# Interface edits in a nanobody designed against 7,8-dihydroneopterin aldolase

The target is 7,8-dihydroneopterin aldolase from Alphaproteobacteria: MNKSETIIQQVFLKDFEVICSIGVHKHEKKRPQKLLLNLELNVENIPSFGDKLEFAVCYEEIANKIRSIASRGHMNLIETFAERIVSCCEEDPRIKRIKIVIEKPGVIKGALSAGVTISRDVNQN

The starting nanobody, numbered sequentially along its chain, is: QVQLQESGGGLVQPGGSLRLSCSASGSFGRVIEKGWYRQALGKQRELVANIFGAGRTSYIDSVKGRFTISRDNAKNMVYLQMNSLKPEDTAVYFCNAGAFNAEDGFIFEDYWGQGTQVTVSS

In silico complex, binder last:
Amino acid sequence: MNKSETIIQQVFLKDFEVICSIGVHKHEKKRPQKLLLNLELNVENIPSFGDKLEFAVCYEEIANKIRSIASRGHMNLIETFAERIVSCCEEDPRIKRIKIVIEKPGVIKGALSAGVTISRDVNQN
Amino acid sequence: QVQLQESGGGLVQPGGSLRLSCSASGSFGRVIEKGWYRQALGKQRELVANIFGAGRTSYIDSVKGRFTISRDNAKNMVYLQMNSLKPEDTAVYFCNAGAFNAEDGFIFEDYWGQGTQVTVSS
Repeated sequence: MNKSETIIQQVFLKDFEVICSIGVHKHEKKRPQKLLLNLELNVENIPSFGDKLEFAVCYEEIANKIRSIASRGHMNLIETFAERIVSCCEEDPRIKRIKIVIEKPGVIKGALSAGVTISRDVNQN
Repeated sequence: QVQLQESGGGLVQPGGSLRLSCSASGSFGRVIEKGWYRQALGKQRELVANIFGAGRTSYIDSVKGRFTISRDNAKNMVYLQMNSLKPEDTAVYFCNAGAFNAEDGFIFEDYWGQGTQVTVSS
């Protein structure tokens, strides 16, 4: 099926600091900690813009939703937080790939951070 | 306005099976996950199993291979099939949904049922 060229974009949040109650250790359950999140969304089927926001994937809305998920009660695993973010993003059918890096800065001596990367293809027709 | 209602709890012998059901009424916004939690006497509520919007499931280690979470989106139902039950599984089981508010799509909220008792004893 031939069409006008589909615009392919990557929408991202870089070094997004989020306060989250997360982790399996007692000290982590006692108080929230700062996480560093990097999100990359591969977005397809964006029509030509007339400078209108409704045609774009809104990173500000995504950031607000992520903050709201993070403020929920305690999560044991970073993977749970990541899965919630994936579920949040998947509803927009234009998003075709999600990469999430979540880091705990300064928790391992000698390392800047420790964390998880999750990459997932979504909305594959 | 959202209400969750559990059913299917009861008394069962070790090795037995139960199937918990959770029905939902009211208006959710965007549902991110549904799940089952349990709280044994004198302990904190703990996650048992959950299912995310795309169908991915997760279980705590102590129930893997014995419990199965499933859902029927058309009926707004979520289920927990519990097989090979042990005395350690005795607890009140709660249905949970994590969803964005229907009126404000940016507020993530937890909704809880009242709980159903599961007792495993000889």

All structures and binding effects described here are inferred by computation, not observed experimentally.

(1) The first design changes E to K at position 33 in CDR1, where the glutamate forms salt bridges with target R72 and R84. The prediction is a far worse binder, so the starting nanobody remains the parent sequence. No reliable pose emerges, probably because lysine brings a positive charge up against the arginines.

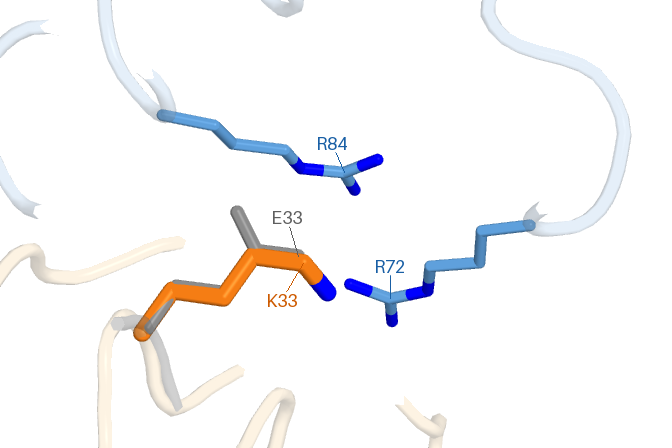
E to K at position 33, overlaid on the parent pose near target R72 and R84, with the old side chain gray, the new one orange and target residues blue. Only one of the repeated predictions is pictured each time, with dashes for its possible hydrogen bonds; the text goes by what most predictions agree on, which may be fewer bonds.

(2) The edits are R to W at position 56 in CDR2 and F to R at position 106 in CDR3. Binder R56 pairs with target E83 and E90, while F106 rests against target E61 and K65. Against the parent sequence, this design loses on predicted affinity and is set aside. Its placement is uncertain; lost salt bridges may contribute, but the edits cannot be separated.

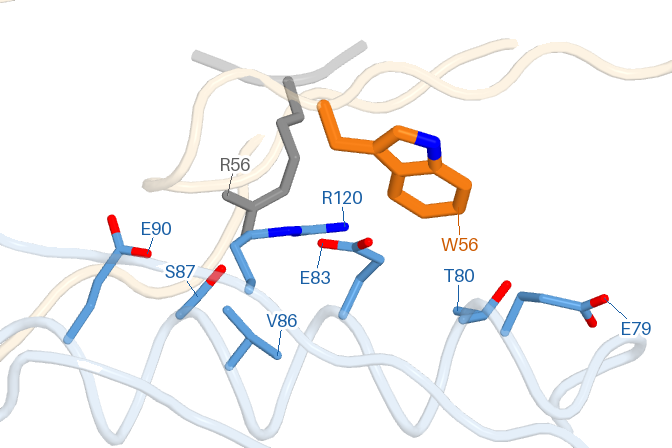
R to W at position 56, near target E83, E90 and R120.

(3) This design combines A to I at position 54 with F to E at position 108. The alanine grazes target E90, and the phenylalanine lies against target S68, I69 and R72. Modeling suggests a large loss of affinity, and neither edit is kept. No dependable complex forms in the model, perhaps because of a charge beside hydrophobic target I69 or crowding at binder position 54.

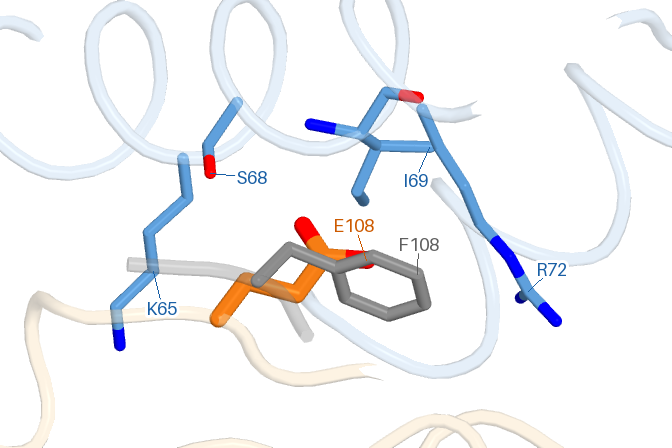
F to E at position 108, overlaid on the parent pose near target S68, I69 and R72.

(4) The edit F to P at position 100 removes a ring that contacts target K65, I69 and C88. The computed result is a worse binder, which is dropped. The pose is unresolved, but proline plausibly covers less of this patch and constrains CDR3.

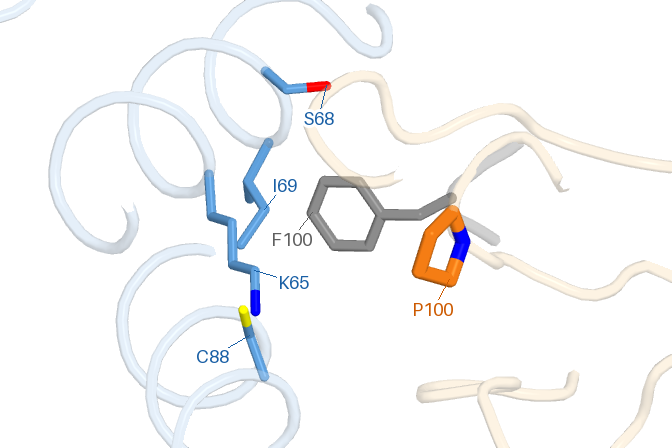
F to P at position 100, near target K65, I69 and C88.

(5) The edits are F to T at position 52, R to D at position 56 and N to D at position 96. Binder F52 lies on target E83 and R84, R56 pairs with target E83 and E90, and N96 only brushes target R72. The design loses heavily to the parent sequence on predicted affinity. It cannot be placed with confidence, and repulsion between binder D56 and the target glutamates is one likely cause.

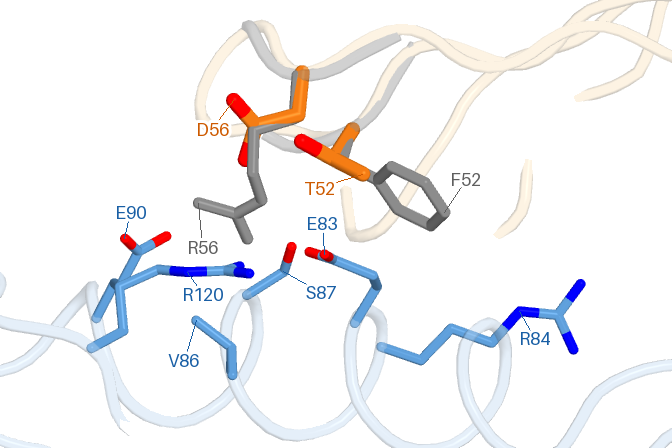
R to D at position 56 and F to T at position 52, overlaid on the parent pose near target E83, R84 and E90.

(6) Here I to V at position 32 accompanies F to S at position 106. The isoleucine contacts target R84, S87 and C88, and the phenylalanine contacts target E61 and K65. Modeling suggests roughly unchanged affinity, and the parent sequence stays. V32 still meets target R84 and makes a backbone hydrogen bond to S87, while S106 keeps only the backbone bond to target S68. New contacts from binder F108 and D110 to target R84 may offset the lost packing.

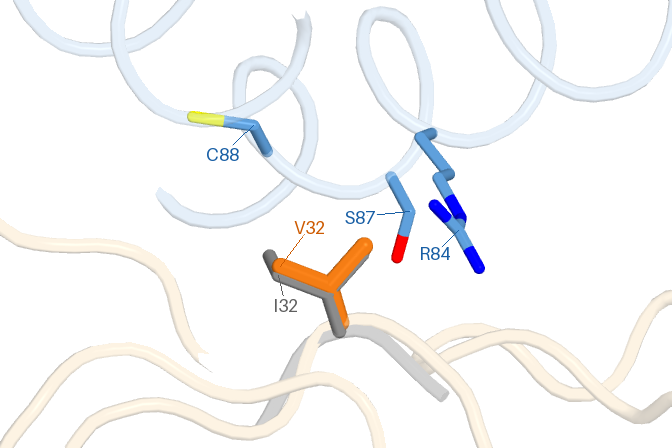
I to V at position 32, near target R84, S87 and C88.

(7) The edit F to S at position 108 removes the ring lying against target S68, I69 and R72. The prediction is a better binder, which becomes the parent sequence. Serine retains a backbone hydrogen bond to target S68 and contact with S68 and I69, while binder I32 shifts its packing from target S87 and C88 to I69. A small, neutral residue may let the loops settle differently, although the contacts do not clearly explain the gain.

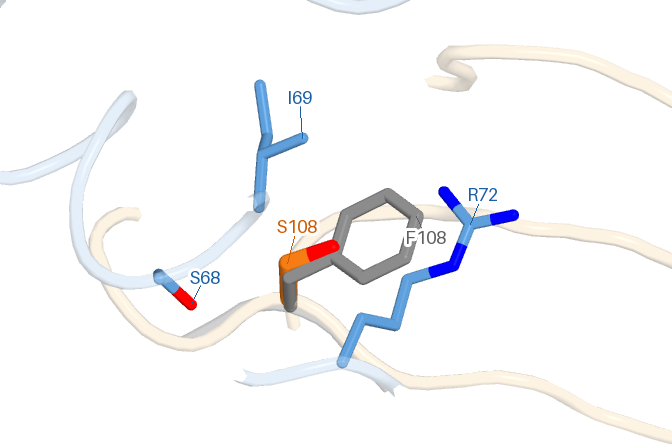
F to S at position 108, near target S68, I69 and R72.

(8) In CDR2, G to S at position 53 is paired with A to G at position 54. The glycine makes a backbone hydrogen bond to target S87, and the alanine leans on target E90. This design wins on predicted affinity, and both edits are carried forward. S53 now hydrogen bonds to target S87 and E90, and G54 makes a backbone bond to that same glutamate. Together they probably suit this polar stretch of helix better.

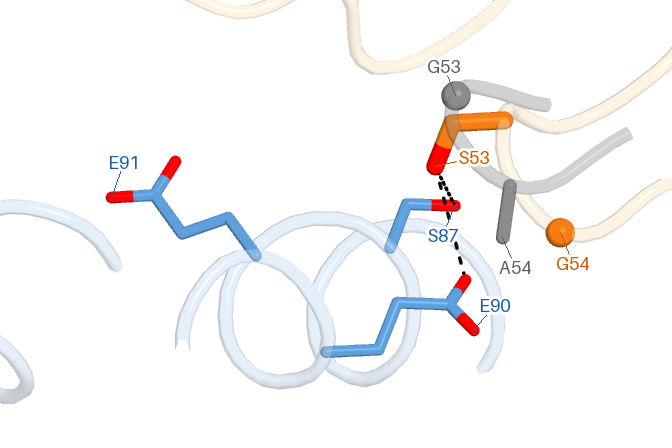
G to S at position 53 and A to G at position 54, near target S87, E90 and E91.

(9) The edits are S to N at position 53, G to N at position 54 and F to E at position 100. They replace the residues bonded to target S87 and E90 and the ring on target K65, I69 and C88. Modeling suggests a steep fall in affinity, and the design is discarded. No trustworthy pose results; disrupted hydrogen bonds and a charge on a largely nonpolar patch could both contribute.

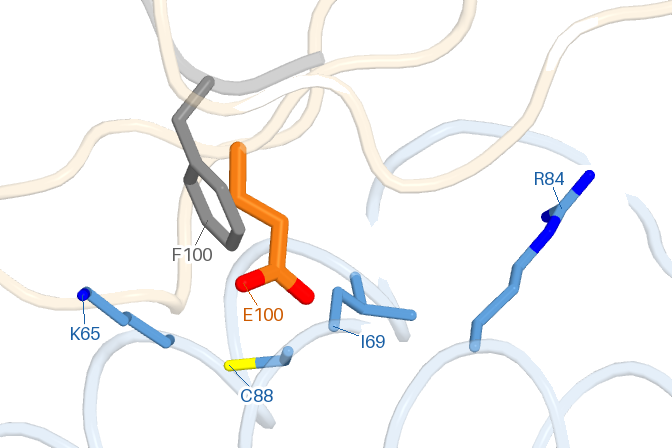
F to E at position 100, overlaid on the parent pose near target K65, I69 and C88.

(10) The single edit F to L at position 52 replaces the ring on target E83 and R84. The expected result is a far worse binder, so phenylalanine stays. The new contacts are uncertain, but since leucine is also hydrophobic, the size or flat face of the ring probably matters.

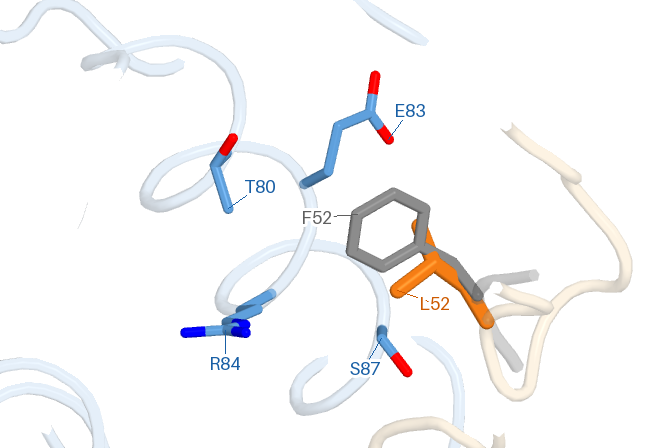
F to L at position 52, near target E83, R84 and S87.

(11) This design carries R to N at position 56 and G to D at position 98. The arginine pairs with target E83 and lies against R120, while the glycine scarcely reaches target R72. The design falls far behind the parent sequence on predicted affinity. Its pose is undetermined, and the missing salt bridge is a plausible but unisolated cause.

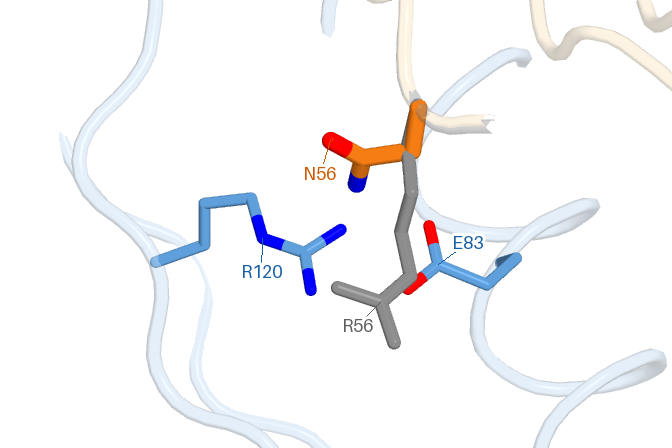
R to N at position 56, overlaid on the parent pose near target E83 and R120.

(12) The edits are E to R at position 33 and G to L at position 98. The glutamate pairs with target R72 and R84, and the glycine sits at the edge of R72. Modeling suggests that much affinity is lost, and the parent sequence stands. There is no credible pose, and charge reversal at binder position 33 is the likely problem, as in design 1.

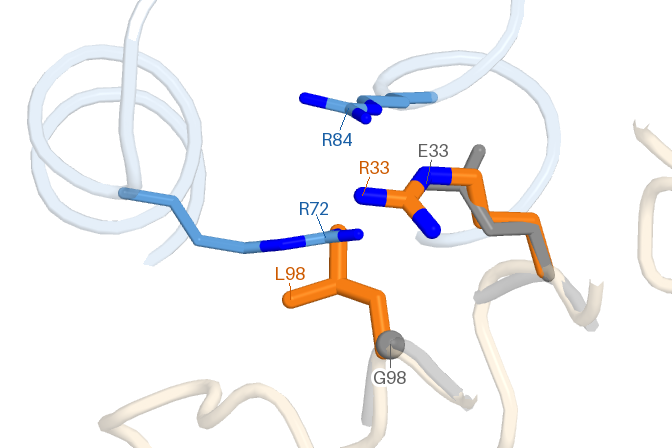
E to R at position 33 and G to L at position 98, overlaid on the parent pose near target R72 and R84.

(13) Here I to T at position 32 joins E to R at position 33 and G to D at position 98. The isoleucine contacts target I69 and R84, the glutamate bridges target R72 and R84, and the glycine grazes R72. The prediction is a far worse binder, which is not retained. Its placement is unreliable, again consistent with repulsion from the target arginines.

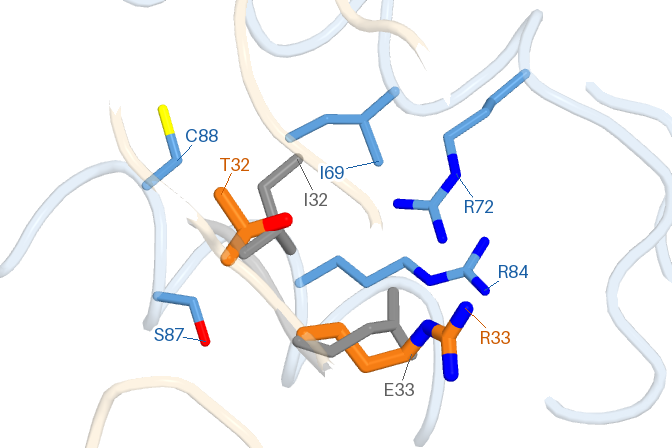
I to T at position 32 and E to R at position 33, overlaid on the parent pose near target I69, R72 and R84.

(14) The edits are I to T at position 32, G to N at position 98 and I to L at position 107. Binder I32 contacts target I69 and R84, while G98 and I107 merely brush target R72 and S68, respectively. The design loses to the parent sequence on predicted affinity. N98 gains contact with target R72 and L107 remains peripheral, but T32 keeps only a backbone bond to target S87. Reduced packing there and at binder E33 and S108 may explain the loss.

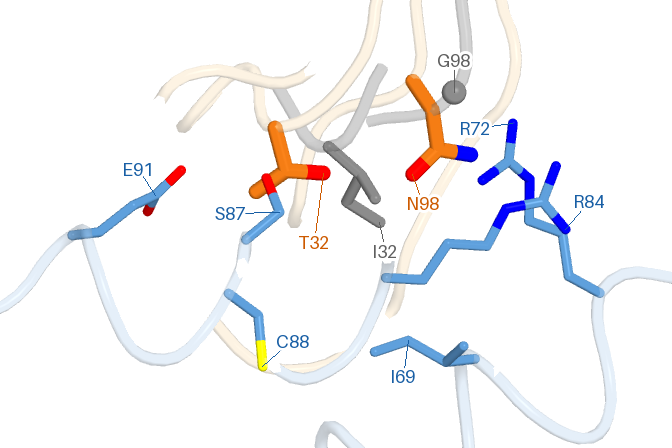
I to T at position 32 and G to N at position 98, near target I69, R72, R84 and S87.

(15) This design pairs F to H at position 52 with R to M at position 56. The phenylalanine covers target E83 and R84, and the arginine forms a salt bridge with E83. Modeling suggests a large drop in affinity, and both edits are rejected. No convincing pose is found; a smaller, more polar ring and the loss of positive charge could each be responsible.

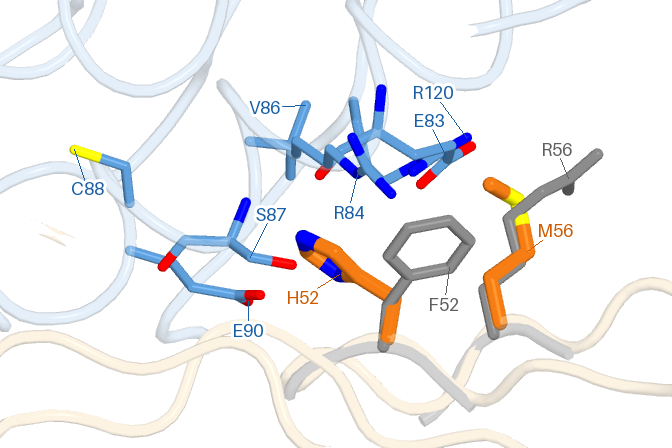
R to M at position 56 and F to H at position 52, overlaid on the parent pose near target E83, R84, E90 and R120.

(16) The edits are R to S at position 30 and G to K at position 105. The arginine rests on target E91, and the glycine hardly meets target K65. The computed result is a better binder, which becomes the parent sequence. S30 maintains contact with target E91, while K105 lies along target K65 and forms a salt bridge with E61. That new pairing may drive the gain, though neither edit is tested alone.

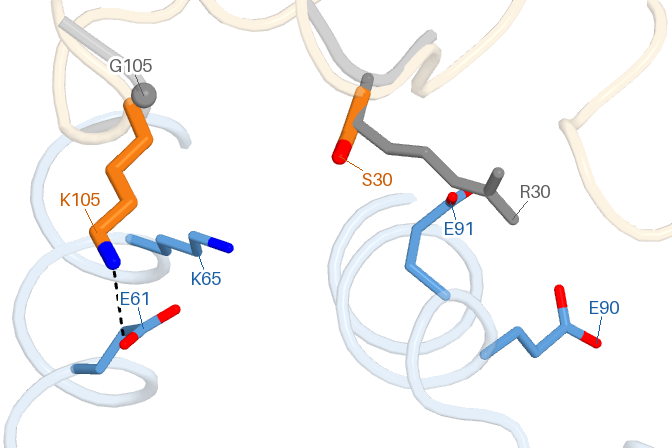
R to S at position 30 and G to K at position 105, near target E61, K65 and E91.

(17) The edits are G to L at position 98, S to F at position 108 and D to G at position 110. The glycine grazes target R72, the serine hydrogen bonds to target S68, and the aspartate pairs with R72. Against the parent sequence, this design wins on predicted affinity and is adopted. L98 and F108 both press against target R72, the ring also covers target S68 and I69, and binder I32 regains packing with target S87 and C88. Target R72 loses its salt bridges to binder positions 33 and 110, so the added packing may outweigh them. Because the opposite edit at position 108 is favored in design 7, the preference there may depend on its neighbors.

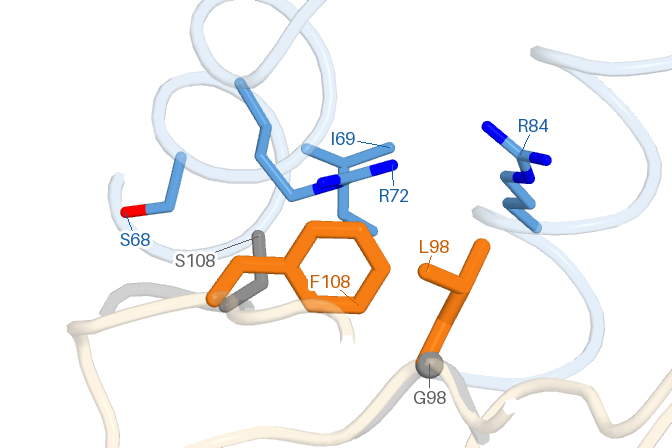
S to F at position 108 and G to L at position 98, near target S68, I69 and R72.

Design 17 is the best overall, with a confidently modeled interface and far better predicted binding than the starting nanobody: QVQLQESGGGLVQPGGSLRLSCSASGSFGSVIEKGWYRQALGKQRELVANIFSGGRTSYIDSVKGRFTISRDNAKNMVYLQMNSLKPEDTAVYFCNALAFNAEDKFIFEGYWGQGTQVTVSS

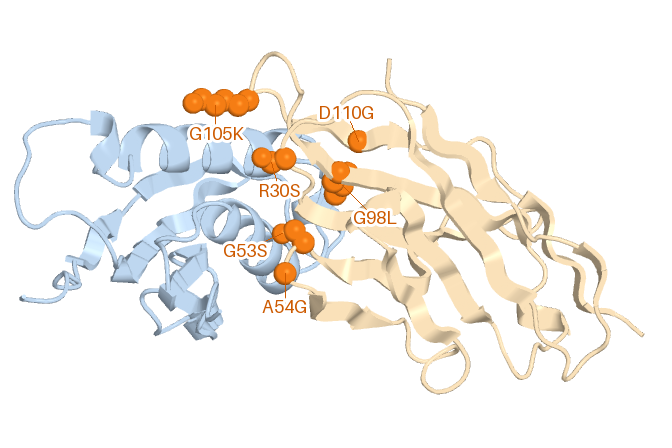
The final complex, with the target pale blue, the binder pale orange and side chains that differ from the start shown as orange spheres.

Against this helical, highly charged surface, the predictions favor complementary charges combined with nonpolar packing. The clearest preferences, each supported by a single edit, are an acidic residue at binder position 33 facing target R84, phenylalanine at position 52 over target E83 and R84, and phenylalanine at position 100 over target K65, I69 and C88. Combined edits point to positive residues at binder positions 56 and 105, opposite target E83 and E90 and target E61, respectively. They also support a nonpolar residue at position 32, small residues able to hydrogen bond at positions 53 and 54, and leucine at position 98 alongside F108 and G110. Serine is acceptable at positions 30, 106 and 108 in the contexts tried. The predictions disfavor a positive charge at position 33, leucine at position 52 and proline at position 100. Less certainly, they also argue against replacing binder R56, making position 32 polar, or placing acidic residues at positions 98, 100 or 108.